# Redesigning a minibinder for 3-oxoacyl-ACP reductase

The target is 3-oxoacyl-ACP reductase from Rhodobacterales, possibly just one domain of it.

Target sequence: MQRVLVTAGASGIGYALAEAFYAEGYKVWIIDVSENDLKKCPKNWEQTKLDVSDENAMGDLFSTINNKWGGLDVLCANAGTAGATELIEDQDL

Starting binder: SSSLSRFKLNYNGRTYYLVIDREEGVARLYSEDDDDPFPVRAFFKPEEMSEEELEEKIEELLKFFPPEQQRYIRELAKEFNVRYIIAIQ

Predicted complex (target, then binder):
């Protein structure tokens, strides 16, 4: 079974990606800073309220993923701020 | 071929497809109606790379992320030896 972590996964394009992976039989873990958006997500997804810039919280997350899932196969990383998930315009540089 | 992976997304009332080409190491996001790809950065197959080669690929990917987001990507890639990193700008 494939295991995916989706950053900023509670809304916008991140949510759409998480949903698409889940539909293909993936175990889905999302992280997001917005508790309100997380509450609206499917309960059978793993959810962590987390700011990716918080080094200690990320370390705790890595330990939790390893304990619960034994690892990770895919990282789906959203590069944007809140506005960037709504402005998908950049090309390869 | 088996080197392509396709994921159907619904976003903003439209259908998109994320297409991952493992052989070329690229990912593209297409609209169902317009076939107009969004910029999605390629991922790579770390299990087939030397440690030095993997570091170079990760650093190229990280140029498109804010500095405060770069550390977790490096750590996840190293900690879990993930097969794919998909980056959306």
């Amino acid at each position: 079974m494939q295991r995916v972590l989706v950053t900023a996964g509670a809304s916008g394009i991140g949510y759409a990606l998480a949903e698409a992976f889940y539909a293909e039989g993936y175990k889905v873990w999302i992280i997001d800073v917005s508790e309100n958006d997380l509450k609206k997500c499917p309960k059978n997804w793993e959810q962590t309220k987390l700011d990716v810039s918080d080094e200690n919280a990320m370390g705790d997350l890595f330990s939790t993923i390893n304990n619960k899932w034994g690892g990770l196969d895919v990282l789906c990383a959203n590069a944007g701020t809140a506005g960037a998930t709504e402005l998908i315009e950049d090309q390869d540089l | 071929s088996s080197s392509l992976s396709r994921f159907k997304l619904n976003y903003n009332g439209r259908t998109y497809y994320l297409v991952i080409d493992r052989e070329e190491g690229v990912a593209r996001l297409y609209s169902e109606d317009d076939d107009d790809p969004f910029p999605v950065r390629a991922f790579f197959k770390p299990e087939e790379m030397s440690e030095e080669e993997l570091e170079e690929k990760i650093e190229e990917l990280l140029k498109f992320f804010p500095p405060e987001q770069q550390r977790y990507i490096r750590e996840l890639a190293k900690e879990f030896n993930v097969r794919y990193i998909i980056a959306i700008q």

Every structure and change in binding described here is predicted, not measured.

## 1. L9E/Q89D

The binder's L9, on its first strand, rests against target A16, L17 and A20, while its terminal Q89 grazes target A79. Does L9E/Q89D enhance predicted binding?

No, it diminishes it. E9 loses those contacts, probably because a charge suits this nonpolar patch poorly, though D89 may contribute. The starting binder remains the reference, the design to beat.

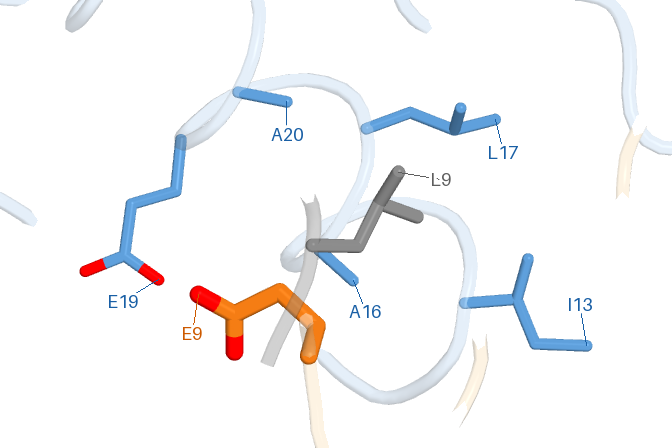
L9E beside target I13, A16, L17, E19 and A20, with the old side chain gray, the new orange and the target blue. These views use one predicted model apiece and draw its polar contacts as dashes; the discussion ignores those that don't recur across predictions.

## 2. N12D/F64Y

Binder loop residue N12 has no stable target contact, and F64, in the first helix, touches target L93. How does N12D/F64Y stack up against the reference?

Roughly level in predicted binding, so it is set aside. Neither new residue holds the target, suggesting that the L93 contact matters little.

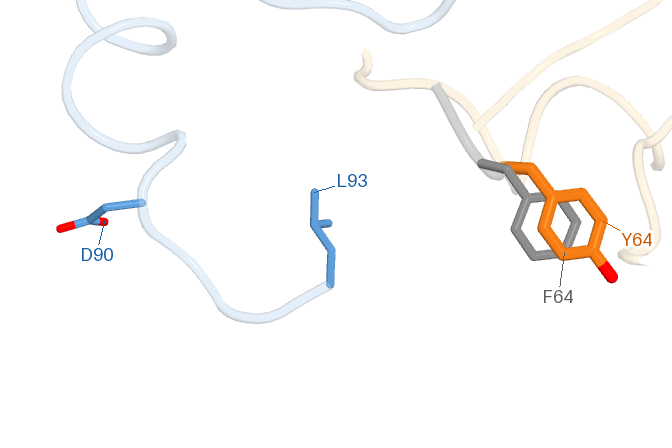
F64Y with target D90 and L93.

## 3. N10S/R71K

The binder's first-strand N10 brushes target A16, and its second-helix R71 forms a salt bridge with target E55. Would you keep N10S/R71K or drop it?

Either way, modelled binding hardly shifts, and the reference stays. S10 still brushes A16, and the positively charged lysine preserves the bridge.

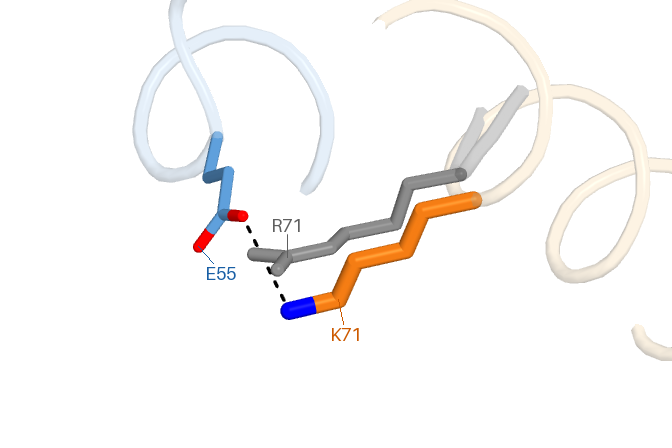
R71K with target E55.

## 4. F80V

Binder loop residue F80 nestles among target F62, I65, N66, G71 and L72. Does F80V enhance predicted binding?

Yes, and it becomes the reference. Valine makes no lasting target contact here, so the contacts do not explain the gain.

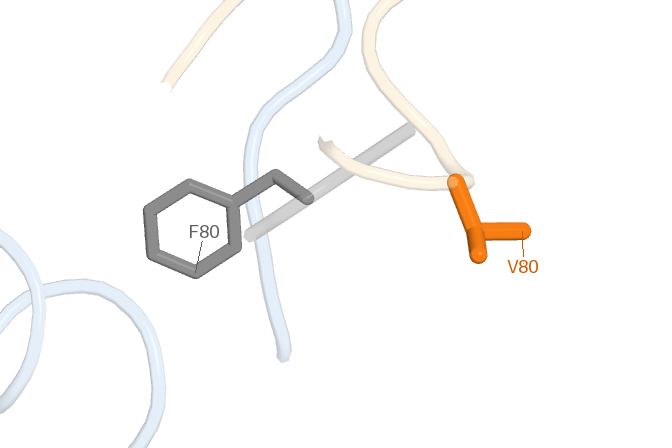
F80V, with the old binder laid onto the new pose and no target residue close enough to draw.

## 5. D35E/L76A

The binder's loop residue D35 has no regular target partner, while its second-helix L76 meets target F62, L72 and L75. How does D35E/L76A compare with the reference?

It comes out ahead on computed binding, and both replacements carry forward. A76 retains only F62, while binder Y72 gains contact with target L75. A smaller side chain may let the helix settle, though E35, still without a partner, could also matter.

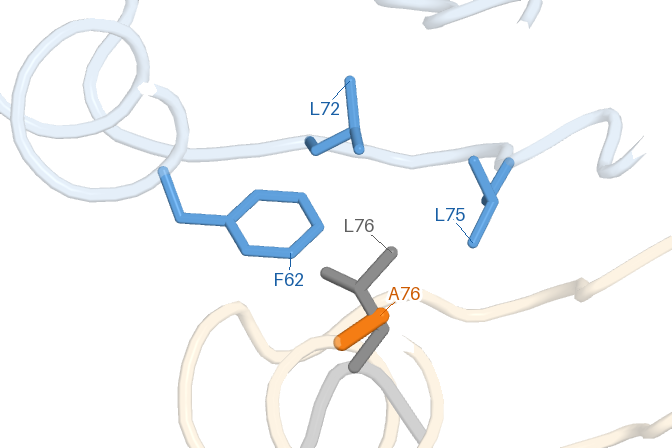
L76A with target F62, L72 and L75.

## 6. F64N

Binder F64 now only skims target T81 and A82. Is F64N one to keep or drop?

It makes little difference to predicted binding, so F64 stays. The pose shifts and N64 finds no stable partner. As in variant 2, this position seems to contribute little.

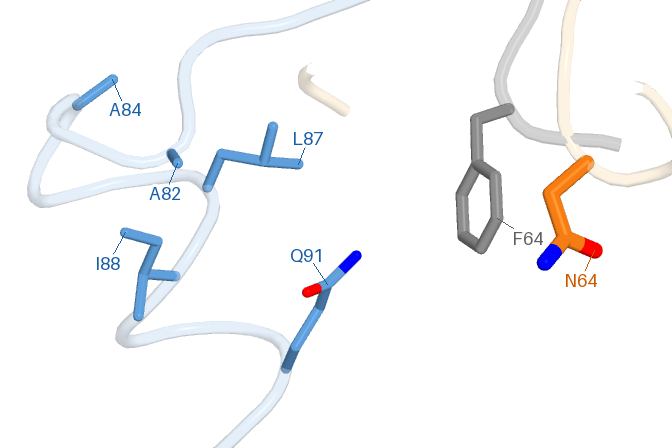
F64N with target A82, A84, L87, I88 and Q91.

## 7. I85F/I86Y

On the binder's fifth strand, I85 touches target L75, and I86 makes backbone hydrogen bonds with target L75 and A77. Is predicted binding enhanced by I85F/I86Y?

No, it is greatly diminished. Those contacts persist and Y86 adds target F21, V74 and C76, but the pose shifts and binder Q69 and R71 lose hydrogen bonds. The rings may be too bulky for this seam.

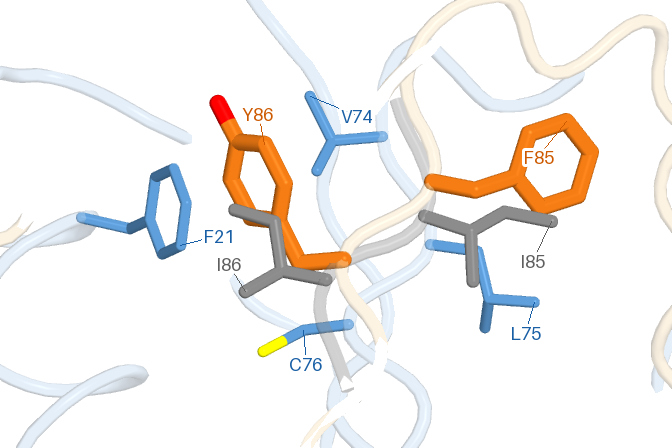
I85F/I86Y with target F21, V74, L75 and C76.

## 8. N10A/N81F

Binder N10 lightly touches target A16, as binder loop residue N81 does target L72. Where does N10A/N81F stand against the reference?

Behind it on modelled binding. F81 gains target F62, G71 and L72, but binder Y72 loses target L75. The new ring may disturb existing packing, though its effect cannot be separated from that of A10.

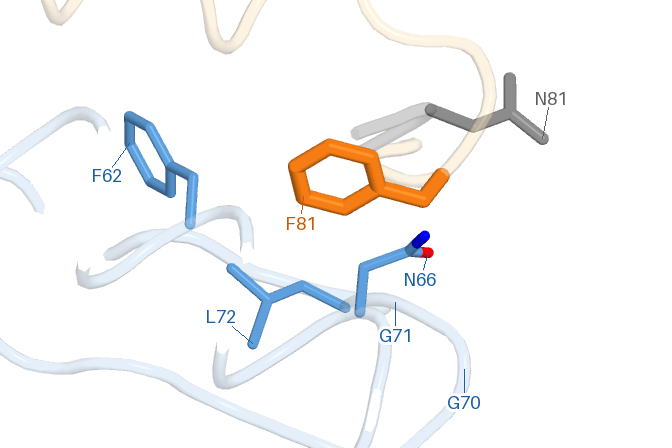
N81F with target F62, N66, G70, G71 and L72.

## 9. I73S/V80F

The binder's second-helix I73 grazes target L75 and A77, and its V80 now leans on target F62. Would you keep I73S/V80F?

Keep it: predicted binding improves, making this the reference. F80 regains its original contacts, S73 remains marginal, and in a shifted pose binder Q69 hydrogen-bonds to the backbone of target A77. Since removing F80 helps in variant 4, its value may depend on its neighbors, or S73 may supply the gain.

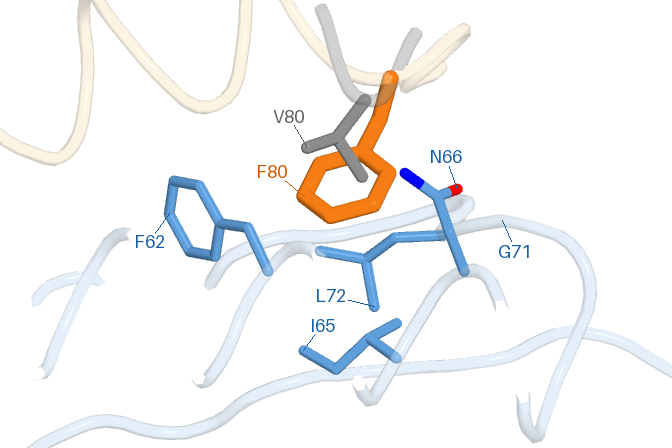
V80F with target F62, I65, N66, G71 and L72.

## 10. E79R

E79, on the binder's second helix, lies against target F62 and hydrogen-bonds to target N66. Does E79R strengthen predicted binding?

No, it weakens it. Arginine keeps F62 but bonds to target S63 instead. The longer, oppositely charged side chain apparently fits less well.

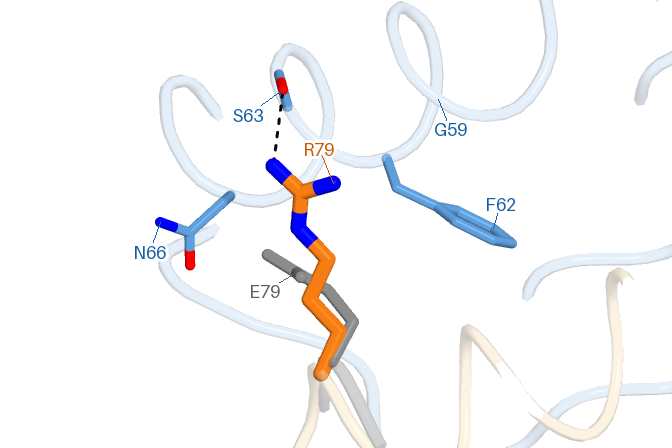
E79R with target G59, F62, S63 and N66.

## 11. E75D/V82L

The binder's second-helix E75 touches target F62, and its loop residue V82 touches target L72 and D73. How does E75D/V82L stack up?

It trails the reference in predicted binding. L82 adds target V74, but the shorter D75 scarcely reaches F62, a possible source of the loss.

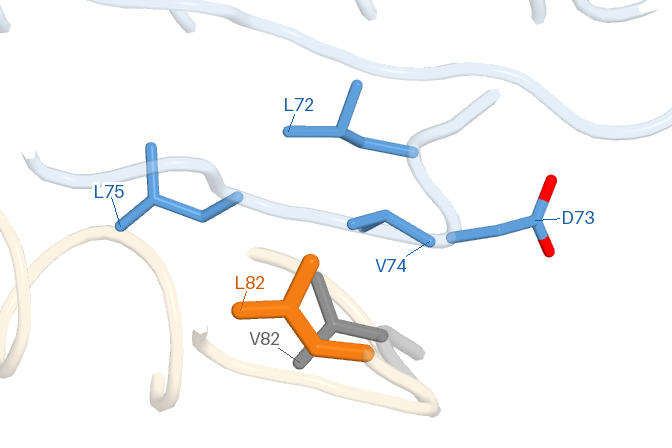
V82L with target L72, D73, V74 and L75.

## 12. E79R/V82L

In the reference, binder E79 still meets target F62 and N66, and binder V82 meets target L72 and D73. Keep E79R/V82L or drop it?

Drop it, as computed binding suffers. R79 trades N66 for target G59 and S63, and L82 again adds target V74. That extra packing seems unable to offset the arginine.

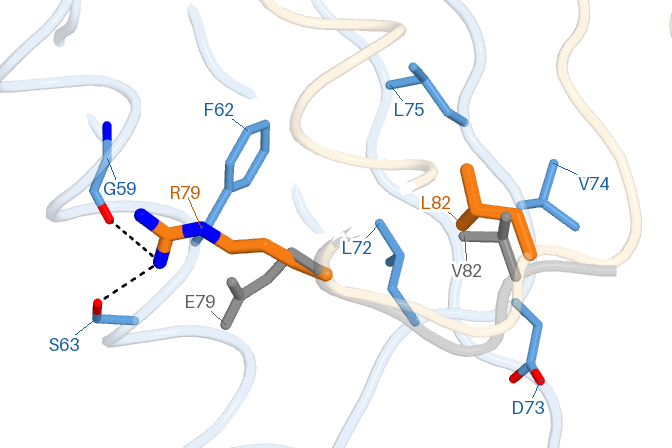
E79R/V82L with target G59, F62, S63, L72, D73, V74 and L75.

## 13. E75K/A87V

Binder E75 rests on target F62, while A87, on the binder's fifth strand, just reaches target A77. Does E75K/A87V enhance modelled binding?

No, it diminishes it. K75 keeps F62 and V87 sits against A77, but binder E79 loses target F62 and N66. The new positive charge might draw E79 away, though either replacement could be responsible.

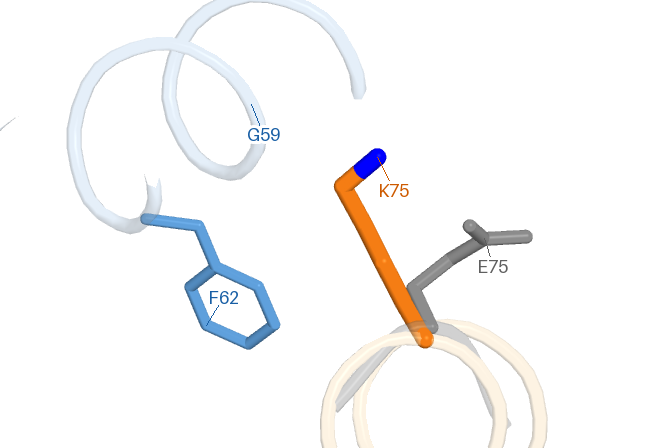
E75K with target G59 and F62.

## 14. F7R/R83Q

The binder's first-strand F7 sits among target A20, F21, E24 and Y26. Its loop residue R83 hydrogen-bonds to target Q2 and the backbone of target D73. How does F7R/R83Q fare against the reference?

It falls far behind in predicted binding. R7 keeps F21 and bonds to Y26 but loses A20 and E24, while Q83 loses Q2. Putting a charge in a largely nonpolar patch is a plausible cause.

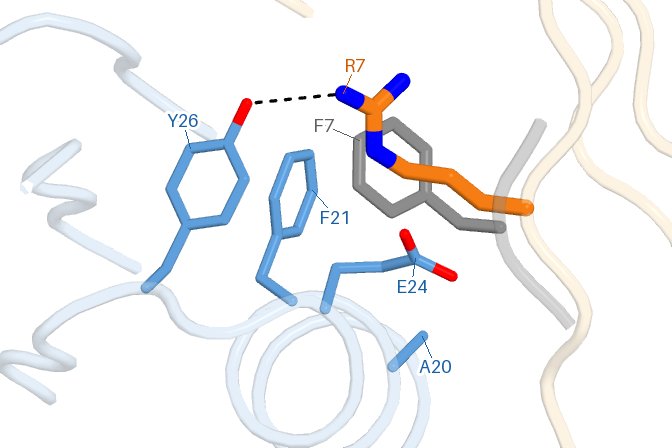
F7R with target A20, F21, E24 and Y26.

## 15. Q69H/I86D

The binder's second-helix Q69 hydrogen-bonds to the backbone of target A77, and its I86 pairs with target L75 and A77. Would you keep Q69H/I86D?

Drop it: predicted binding suffers badly. No reliable pose emerges, so the new contacts are unknown. Aspartate favors strands poorly and is costly to bury, which could undermine the pairing.

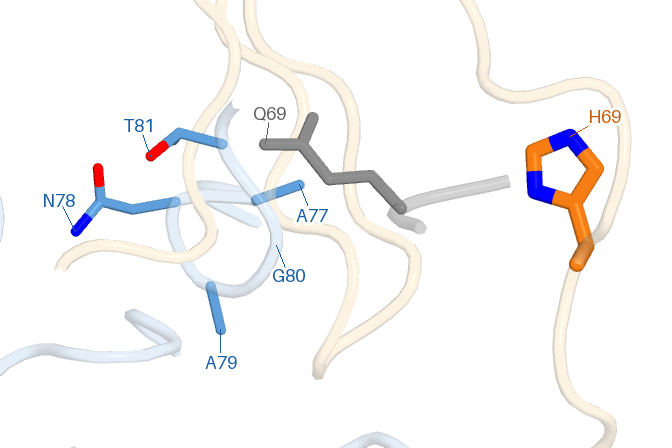
Q69H, laid onto the earlier design's pose, with target A77, N78, A79, G80 and T81.

## 16. I88L

The binder's fifth-strand I88 touches target L17, N78 and T81 and pairs with the backbone of target A77. Is predicted binding enhanced by I88L?

No, it is diminished. Leucine contacts target I13 and L17 but loses the rest, including the backbone bond. Isoleucine, which branches nearer the backbone, may hold the strand in place better.

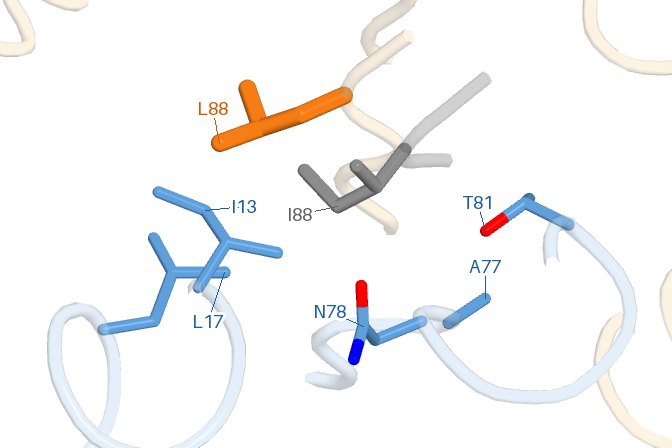
I88L with target I13, L17, A77, N78 and T81.

## 17. Y11H

Y11, on the binder's first strand, covers target G12 and I13. How does Y11H compare with the reference?

It lands far behind on computed binding. Histidine touches the same residues, so the contacts alone do not explain this. Its smaller, more polar ring may cover them less well.

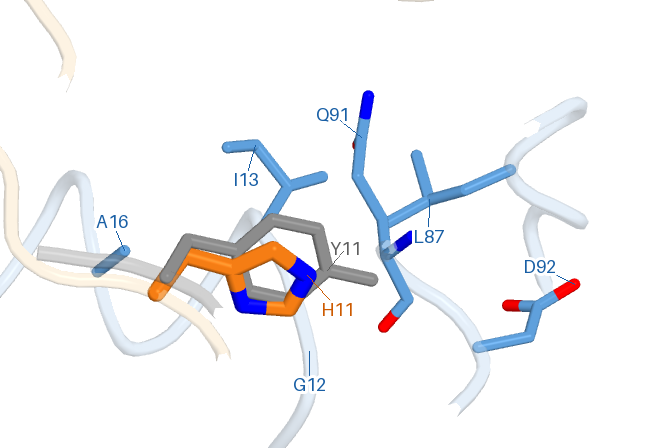
Y11H with target G12, I13, A16, L87, Q91 and D92.

## 18. I85V

Binder I85 presses against target L75. Should I85V be kept or dropped?

Dropped, because predicted binding falls sharply. Valine still touches L75, while binder E79 loses target F62 and binder R83 loses target Q2. Being one carbon smaller may loosen the fit, though the size of the loss is hard to explain.

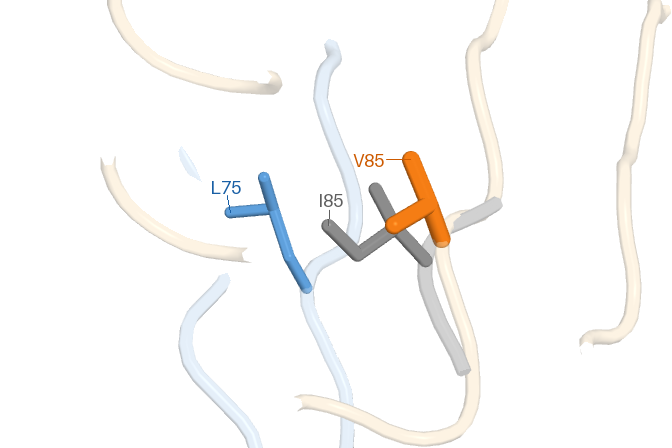
I85V with target L75.

## What this target wants

The best design overall is variant 9, predicted to bind far better than the start, with a confidently modelled interface. It carries D35E/I73S/L76A, and position 80 is back to phenylalanine.

Final binder: SSSLSRFKLNYNGRTYYLVIDREEGVARLYSEDDEDPFPVRAFFKPEEMSEEELEEKIEELLKFFPPEQQRYSREAAKEFNVRYIIAIQ

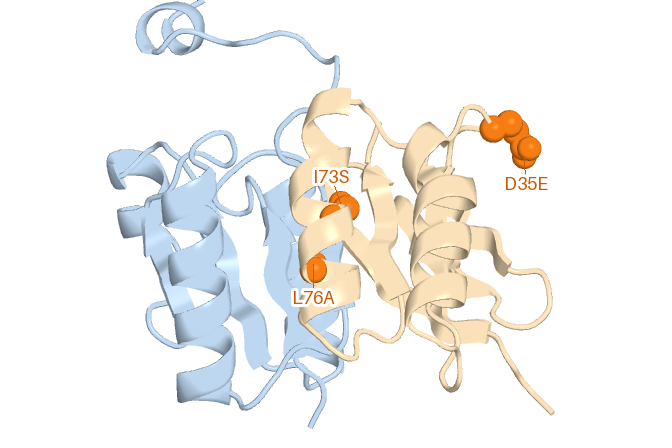
The final complex, with the target pale blue, the binder pale orange and side chains that differ from the start as orange spheres.

The predictions favor a binder strand paired with the backbone of target D73, L75 and A77. Keep isoleucine at binder positions 85 and 88, where even conservative replacements lose ground. Variants with a ring or a charge at 86 fare badly too, though each has a second replacement.

Against the target's stretch from G12 to Y26, the predictions favor aromatic or nonpolar binder residues: F7, L9 and Y11. Avoid charges at 7 and 9 and histidine at 11, remembering that only Y11 is tested alone.

On the binder's second helix, Y72 lies across target T7, V52, M58, L75 and A77, but is never varied. Glutamate is favored at 79 and, less certainly, at 75, both beside target F62. Small residues at 73 and 76 accompany predicted gains, while 71 accepts lysine and first-helix position 64 is tolerant. Avoid adding bulk merely to touch more of the target, since extra contacts often come with weaker predicted binding.